# Substitutions in an antibody Fv against a Conexibacter XRE family regulator

A proline flanked by acidic residues and glycines marks the C-terminal tail of the target, an XRE family transcriptional regulator from Conexibacter. The site spans this tail and a neighboring helical surface. All structures and binding outcomes here are computed, and none comes from an experiment.

Target: MFVSNGRTPPSPLARTIRQLRRDRELSQEALANAAGVHPKHLSEIERGNKDPRASTVARLADALGVSIGELYGQPGGDEPGASG

Starting Fv: VH: EVQLVQSGAEVKKPGESLKISCKGSGYTFTSFHIGWVRQMPGKGLEWMGIISPDFGTTRYSPSFQGQVTISADKSITTAYLQWSSLKASDTAMYYCAKQVNRSAMDYWGQGTLVTVSS VL: DIVMTQTPLSSPVTLGQPASISCRSSQSLQLLFGHNELSWLQQRPGQPPRLLIYDASNRFSGVPDRFSGSGAGTDFTLKISRVEAEDVGVYYCMQNLKEPFTFGGGTKVEIK

The two are predicted to dock like this:
């Protein structure tokens, strides 16, 4: 359940990262370490308190095994057979 | 024209080190992961781990964590699997595969047979 | 770890007849956007595995249309509508949802 108490609701990006992390049963620390980002920074991203740089989004997508587009709520990423 | 070409078969003794290679071509190497899969003689497939060549990050199956090292040199579009001290139980066929979004394995190397016996 | 259970272990088939291979996962493979993170691989004798089906039902490039995949959640099926001699080999399902990625035990398809 999402509660707005004067804060901006988490973006689709923040919710998607959290959901994918939970789907893989990863702690915030484990995902942050796999992506090479600071755990506090990941926590802030998931809460919607910070907009991550494109490079951070790319690292998170990589660690979660999805495309950047999927983190932004778009279906499809590179399909089998993609070269580049 | 995507190809993954692995180094040739190896015959080794227990305790020796080994590094085998997987060279990718025909695609943007840094845009995709490389995974390693073991197939013991007469057995099925086992996922060993994965590397992101762009970021240099690796993840391992718990069964292989600490047993092997996965690495890559993106300047020559090559991934590696290495052992510091081989055991007879390491005798197997080893495959590399290109892993795309959500880790599907679309193209596979031809395999490297590693035989470890005294 | 997600356990992948494949049946049957062996499927001897008369040339031209259908074959059906089952794969069950110990937990749902459905992820965001409705995708089922399941692949089917074929390994012909003496060859590396090759991708046949991804996302449970999508045929990979160059795979004949006699191969079809179906299922969702925890139950998946690979069908070969008319088995040909070149279809002899071992078929594996693989879950692509959660590391460590895991394979079924394999199903050997052979001509009887």
């Amino acid at each position: 359940m999402f509660v707005s108490n004067g804060r901006t609701p988490p973006s689709p990006l923040a919710r998607t990262i959290r959901q994918l992390r939970r789907d893989r049963e990863l702690s915030q620390e484990a995902l942050a370490n796999a992506a090479g980002v600071h755990p506090k920074h990941l926590s802030e991203i998931e809460r919607g308190n910070k907009d991550p740089r494109a490079s951070t989004v790319a690292r998170l997508a990589d660690a979660l095994g999805v495309s950047i587009g999927e983190l932004y709520g778009q279906p499809g990423g590179d399909e089998p057979g993609a070269s580049g | 024209e995507v190809q993954l070409v692995q180094s040739g078969a190896e015959v080794k003794k227990p305790g020796e080190s080994l590094k085998i290679s997987c060279k990718g071509s025909g695609y943007t190497f840094t845009s995709f992961h490389i995974g390693w899969v073991r197939q013991m003689p007469g057995k099925g497939l086992e996922w060993m781990g994965i590397i992101s060549p762009d970021f240099g990050t690796t993840r391992y199956s718990p069964s292989f964590q600490g047993q092997v090292t996965i690495s890559a040199d993106k300047s020559i579009t090559t991934a590696y699997l290495q052992w510091s001290s081989l055991k007879a139980s390491d005798t197997a066929m080893y495959y590399c595969a290109k892993q795309v979004n959500r880790s599907a394995m679309d193209y596979w190397g031809q395999g490297t047979l590693v035989t470890v016996s005294s | 770890d997600i356990v992948m259970t494949q049946t049957p272990l062996s499927s001897p088939v008369t040339l031209g007849q259908p074959a059906s291979i089952s794969c069950r996962s110990s937990q749902s493979l459905q992820l965001l956007f409705g995708h089922n993170e399941l692949s089917w691989l074929q390994q012909r004798p003496g060859q590396p595995p090759r991708l046949l089906i991804y996302d449970a039902s999508n045929r990979f490039s160059g795979v004949p249309d006699r191969f079809s995949g179906s299922g969702a959640g925890t139950d998946f099926t690979l069908k070969i509508s008319r088995v040909e001699a070149e279809d002899v080999g071992v078929y594996y399902c693989m879950q692509n949802l959660k590391e460590p990625f895991t394979f079924g035990g394999g199903t050997k398809v052979e001509i009887k």

HC and LC denote the binder's heavy and light chains, each numbered sequentially; residues without a chain label belong to the target. Each variant is made from, and compared with, the template, meaning the best design so far.

## Variant 1: HC threonine 28 to proline, HC arginine 102 to tyrosine

The binder with HC Pro28 and HC Tyr102 should bind less avidly than the template. In the template, HC Thr28 shares a backbone hydrogen bond with Ser83, and HC Arg102 forms a salt bridge with Glu70. The variant cannot be placed reliably. Proline may disturb the backbone pairing, but neither substitution is isolated.

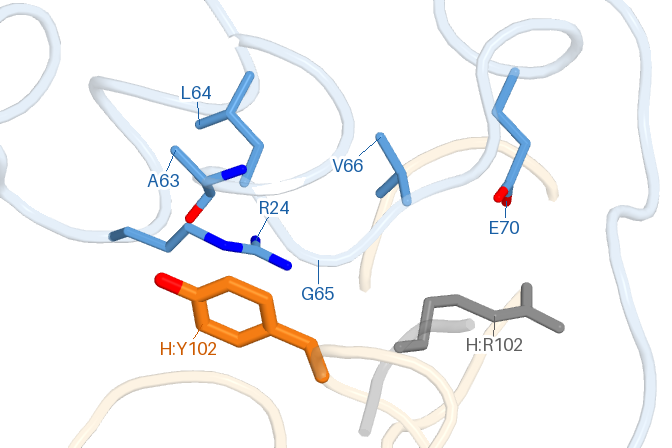
HC arginine 102 to tyrosine is overlaid on the template pose near Gly65 and Glu70, with the old side chain gray, the new orange and target residues blue. Throughout, dashed lines are the polar contacts of just the one model drawn; only those that persist from model to model count as bonds in the text.

## Variant 2: HC phenylalanine 32 to tyrosine, HC asparagine 101 to tryptophan

When HC Tyr32 and HC Trp101 are modeled, the complex is destabilized. HC Phe32 originally lies against the tail, while HC Asn101 hydrogen-bonds to Glu70 and the Ser67 backbone. No dependable structure emerges; added bulk at either position may fit poorly.

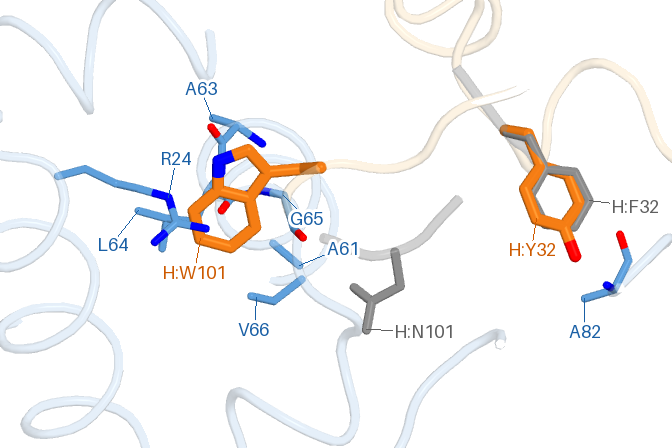
HC asparagine 101 to tryptophan and phenylalanine 32 to tyrosine are overlaid on the template pose with Val66 and Ala82.

## Variant 3: HC tyrosine 27 to arginine, HC phenylalanine 32 to leucine

With HC Arg27 and HC Leu32, predicted binding moves sharply downward. Both original rings touch Ser83, and HC Phe32 also covers Asp78, Ala82 and Gly84. The new geometry is uncertain, but the tail plausibly loses an aromatic platform.

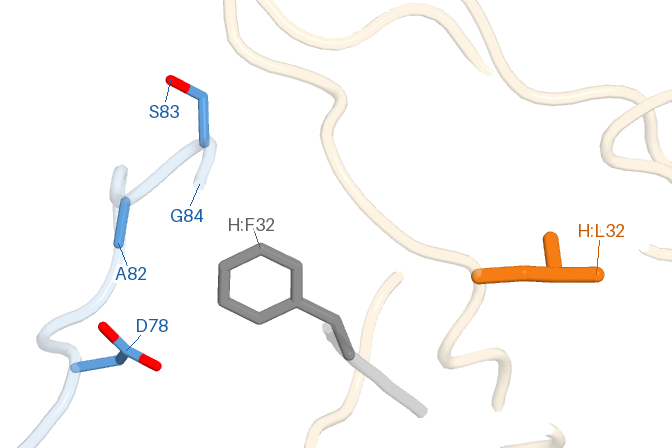
HC phenylalanine 32 to leucine is overlaid on the template pose beside Asp78, Ala82, Ser83 and Gly84.

## Variant 4: HC phenylalanine 32 to isoleucine, LC leucine 31 to histidine

The binder with HC Ile32 and LC His31 should bind far less avidly than the template. It gives up both the ring against the tail and the leucine against Leu20 and Asp23. Poorer nonpolar packing is a possible cause, although the new contacts are unresolved.

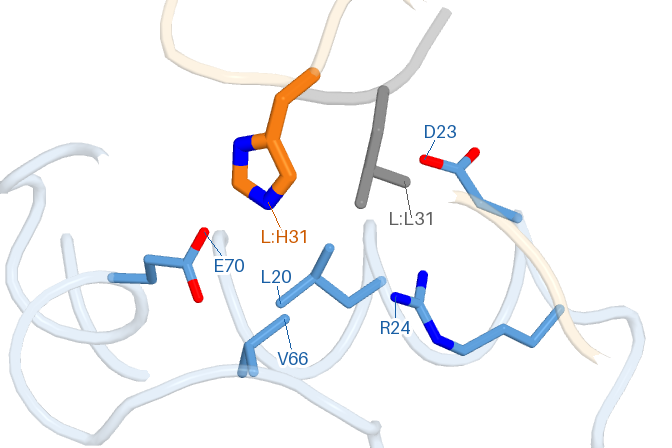
LC leucine 31 to histidine appears with Leu20, Asp23 and Arg24.

## Variant 5: HC serine 31 to tyrosine, LC leucine 32 to isoleucine

Modeling HC Tyr31 with LC Ile32 destabilizes the complex. HC Ser31 only grazes Gly84, whereas LC Leu32 rests on Gln19 and Leu20. The larger ring or the altered branching could interfere, but no trustworthy pose distinguishes them.

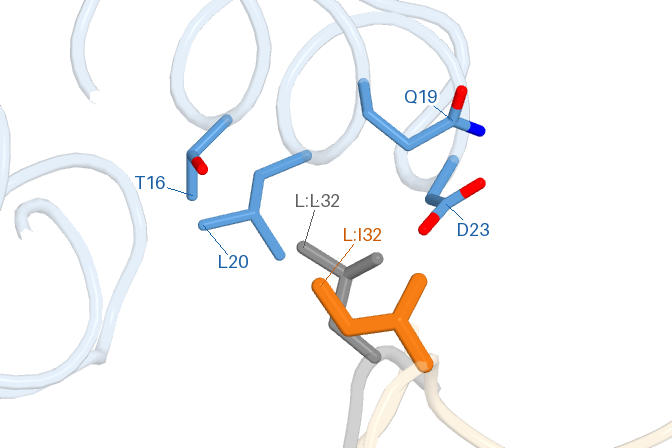
LC leucine 32 to isoleucine is overlaid on the template pose near Gln19 and Leu20.

## Variant 6: HC asparagine 101 to threonine, LC leucine 32 to threonine

For HC Thr101 with LC Thr32, the predicted direction of binding is downward. Threonine may be too short to reproduce the hydrogen bonds of HC Asn101 or the packing of LC Leu32 against Leu20. The variant's placement is too uncertain to confirm either.

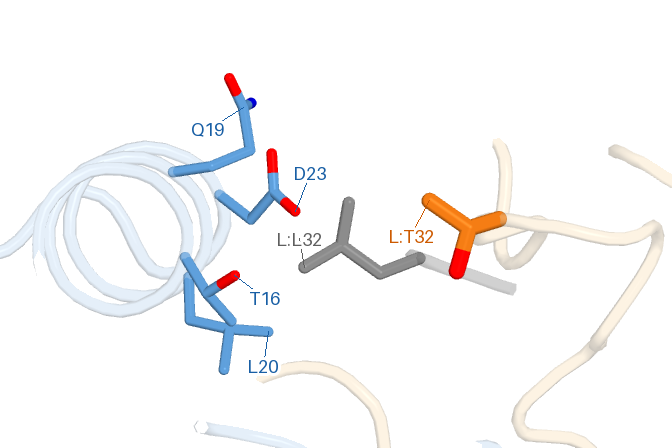
LC leucine 32 to threonine is overlaid on the template pose near Gln19 and Leu20.

## Variant 7: HC arginine 102 to tyrosine, LC histidine 35 to arginine

The binder with HC Tyr102 and LC Arg35 should bind more avidly, and it becomes the template. HC position 102 trades its Glu70 salt bridge and Gly65 backbone bond for packing against Arg24 and Leu64. LC position 35, previously just brushing Gly76, takes over both polar partners, despite lying near the like-charged Arg24. Elsewhere, LC Leu32 and LC Phe33 gain contact with Thr16, while HC His33 loses its hydrogen bond to Asp62.

This handover between chains may explain why the same tyrosine fares better here than in variant 1, though the absence of HC Pro28 could also matter.

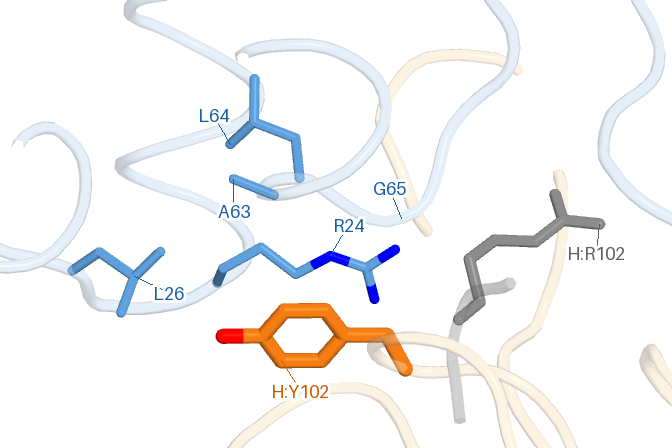
HC arginine 102 to tyrosine appears with Arg24 and Leu64, the old binder overlaid on the new pose.

## Variant 8: HC methionine 105 to leucine, LC phenylalanine 33 to lysine

When HC Leu105 and LC Lys33 are modeled, complex stability is essentially unaffected, and the template stays. Neither residue at HC position 105 steadily touches the target. LC Lys33 abandons the ring's contacts with Thr16, Leu20 and Glu70, suggesting that these are dispensable.

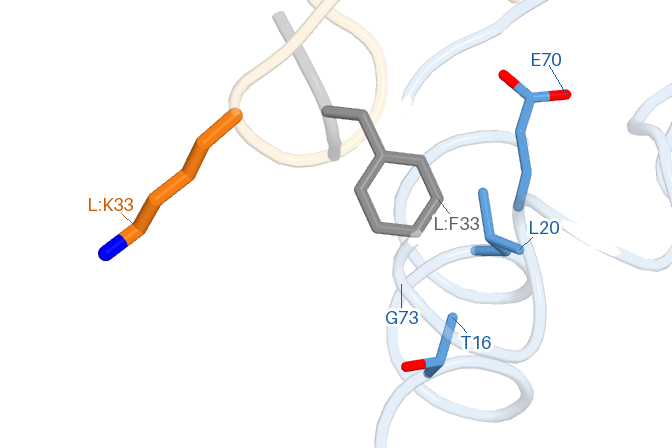
LC phenylalanine 33 to lysine appears with Thr16, Leu20 and Glu70.

## Variant 9: LC leucine 31 to arginine, LC phenylalanine 33 to histidine

With LC Arg31 and LC His33, expected binding falls steeply. LC Leu31 normally meets Leu20, Asp23 and Arg24; the variant has no reliable placement. Because LC position 33 tolerates lysine, the likelier cause is a positive charge introduced beside Leu20 and Arg24.

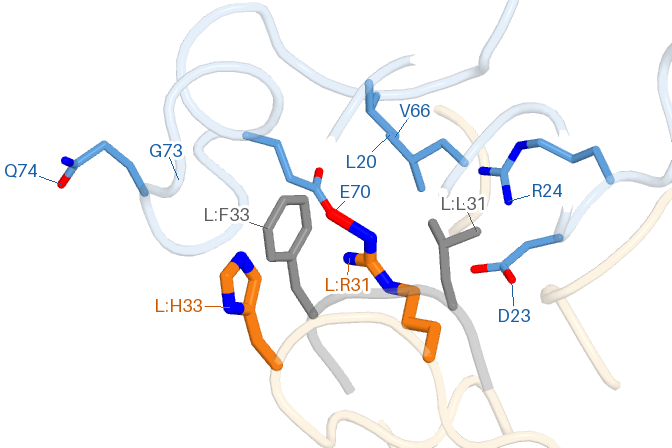
LC leucine 31 to arginine and phenylalanine 33 to histidine appear with Leu20, Arg24 and Glu70.

## Variant 10: HC tyrosine 102 to isoleucine, HC tyrosine 107 to serine

The binder with HC Ile102 and HC Ser107 should bind more avidly than the template, and both substitutions carry forward. HC Ile102 keeps the Arg24 contact and touches Gly65 instead of Leu64, while HC Ser107 relinquishes Gly81. HC His33 regains Asp62 and HC Phe32 regains Asp78, although LC Leu32 loses Gln19 and Asp23. Smaller side chains may let the heavy chain seat better, but their separate contributions are unknown.

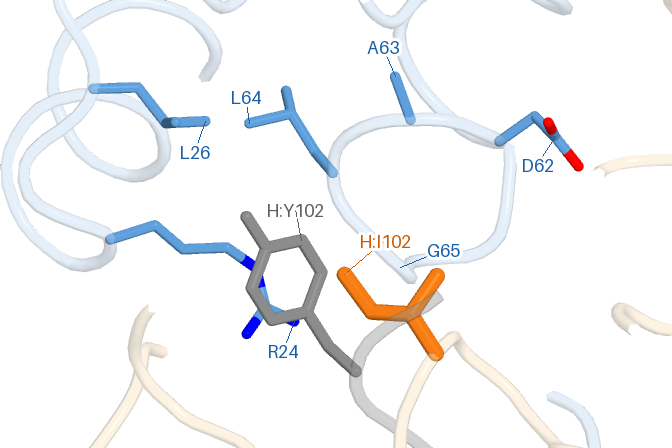
HC tyrosine 102 to isoleucine appears with Arg24, Leu64 and Gly65.

## Variant 11: HC glycine 26 to glutamate, LC asparagine 96 to tyrosine

Modeling HC Glu26 with LC Tyr96 strongly destabilizes the complex. Their own contacts do not explain this: HC position 26 still skims Ser83, and LC position 96 keeps its backbone bond to Arg24. The effect may be indirect, since HC Thr28 loses Gly84, HC Ala104 loses Pro80, and LC Arg35 loses its bond to Gly65.

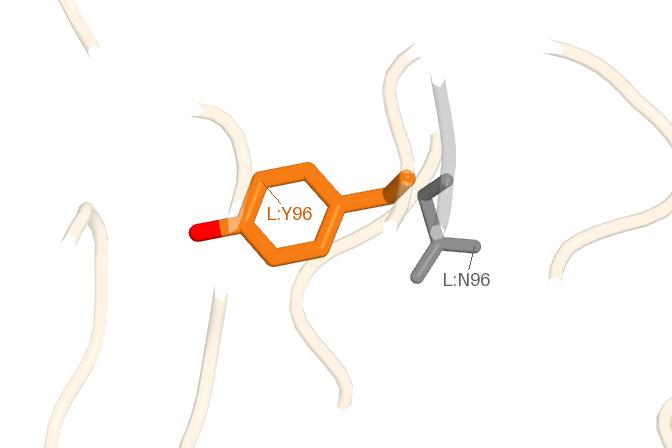
LC asparagine 96 to tyrosine appears with no target residue close enough to draw.

## Variant 12: HC lysine 98 to aspartate, LC leucine 31 to phenylalanine

For HC Asp98 with LC Phe31, computed binding shifts far downward. HC Lys98 donates a hydrogen bond to the Ala82 backbone, which aspartate cannot ordinarily do. Phenylalanine may also crowd Leu20 and Arg24, where LC Leu31 fits. No credible arrangement separates these possibilities.

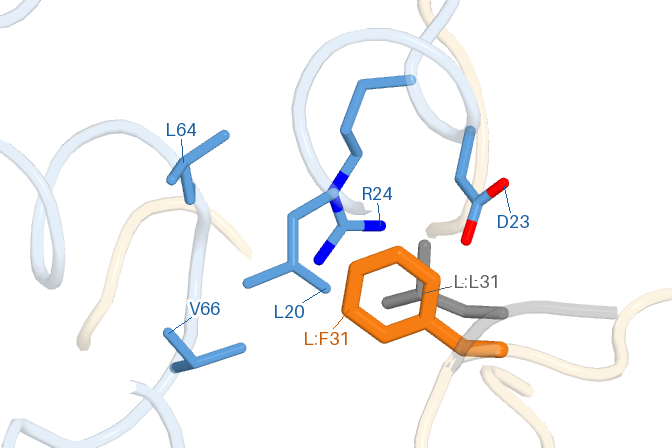
LC leucine 31 to phenylalanine appears with Leu20, Asp23 and Arg24.

## Variant 13: LC leucine 32 to phenylalanine, LC arginine 35 to glutamine

The binder with LC Phe32 and LC Gln35 should bind much less avidly than the template. LC Leu32 contacts Leu20, and LC Arg35 bonds to the Gly65 backbone. The replacements may be too bulky and too short, respectively, though their positions remain undetermined.

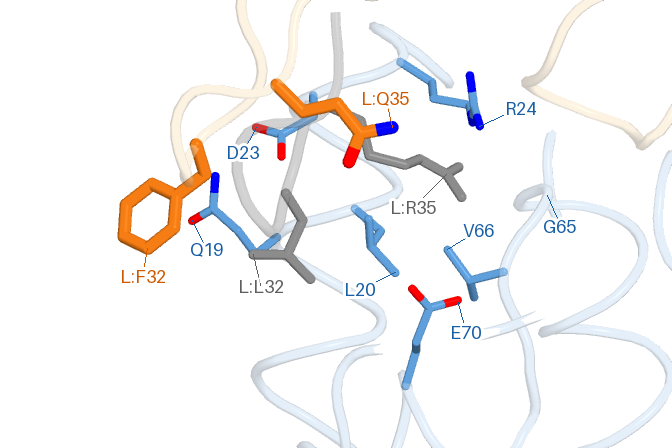
LC leucine 32 to phenylalanine and arginine 35 to glutamine are overlaid on the template pose near Leu20 and Gly65.

## Variant 14: HC threonine 28 to tyrosine, HC phenylalanine 55 to asparagine

When HC Tyr28 and HC Asn55 are modeled, the complex is greatly destabilized. HC Thr28 hydrogen-bonds to Ser83 through both backbone and side chain, while HC Phe55 covers Ala58, Arg59 and Asp62. Without a well-defined pose, loss of either anchor is plausible.

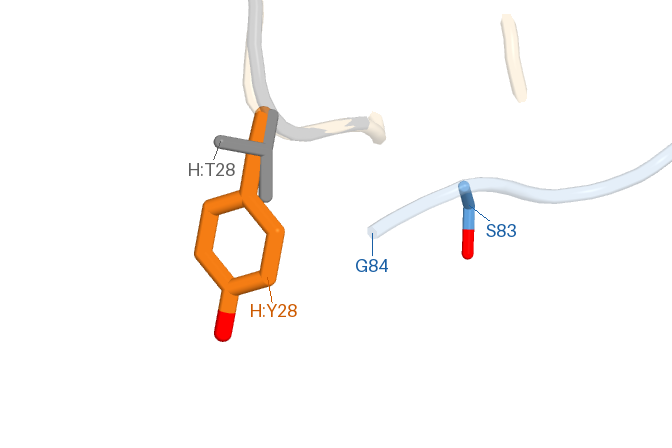
HC threonine 28 to tyrosine is overlaid on the template pose beside Ser83 and Gly84.

## Variant 15: HC tyrosine 27 to leucine, HC phenylalanine 55 to methionine

With HC Leu27 and HC Met55, predicted binding drops sharply. HC position 27 loses Ser83, and HC position 55 exchanges its helix packing for glancing contacts with Ala35, Gly36 and Arg59. The binder shifts, and HC Thr28 releases Ser83 and Gly84, suggesting that one or both rings help orient it.

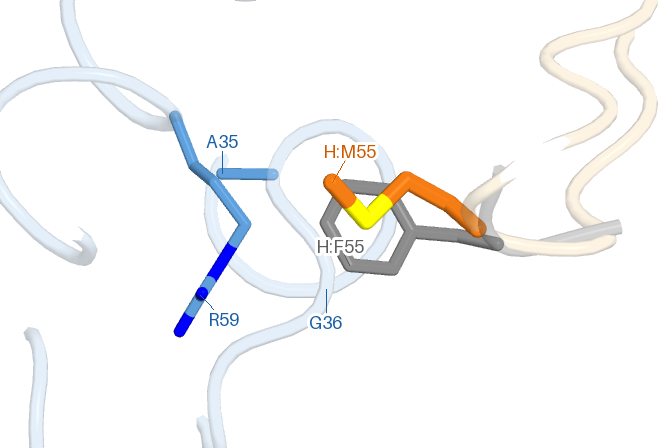
HC phenylalanine 55 to methionine appears with Ala35, Gly36 and Arg59, the old binder overlaid on the new pose.

## The design with HC Ile102, HC Ser107 and LC Arg35

Variant 10 is the overall best, carrying HC arginine 102 to isoleucine, HC tyrosine 107 to serine and LC histidine 35 to arginine. Its predicted binding is far better than that of the starting Fv, and its interface is modeled with moderate confidence.

Final Fv: VH: EVQLVQSGAEVKKPGESLKISCKGSGYTFTSFHIGWVRQMPGKGLEWMGIISPDFGTTRYSPSFQGQVTISADKSITTAYLQWSSLKASDTAMYYCAKQVNISAMDSWGQGTLVTVSS VL: DIVMTQTPLSSPVTLGQPASISCRSSQSLQLLFGRNELSWLQQRPGQPPRLLIYDASNRFSGVPDRFSGSGAGTDFTLKISRVEAEDVGVYYCMQNLKEPFTFGGGTKVEIK

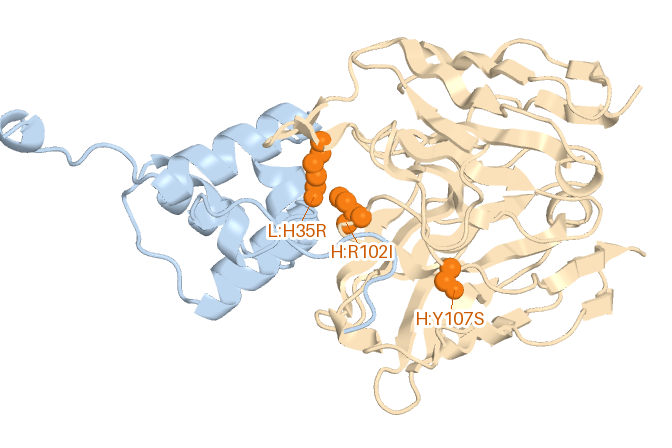
The whole final complex shows the target pale blue, the binder pale orange and side chains differing from the start as orange spheres.

## What the predictions favor

Along the tail, the predictions favor aromatic rings at HC positions 27 and 32, with HC Thr28 and HC Lys98 hydrogen-bonding to the target backbone. LC Leu51, LC Tyr54 and LC Phe60 surround Pro80, although no variant tests them.

On the helical surface, they favor HC Phe55 against Ala58, Arg59 and Asp62, polar partners for Asp62, and leucines at LC positions 31 and 32 against Leu20. Near Gly65, the preferred combination is arginine at LC position 35 and a compact hydrophobic residue at HC position 102, accompanied by serine at HC position 107. The ring at LC position 33 appears optional.

Changes to avoid include removing the rings at HC positions 27, 32 and 55, replacing the two LC leucines with polar or bulky residues, and reversing the charge of HC Lys98. Because every variant pairs two substitutions, these single-position preferences remain inferences.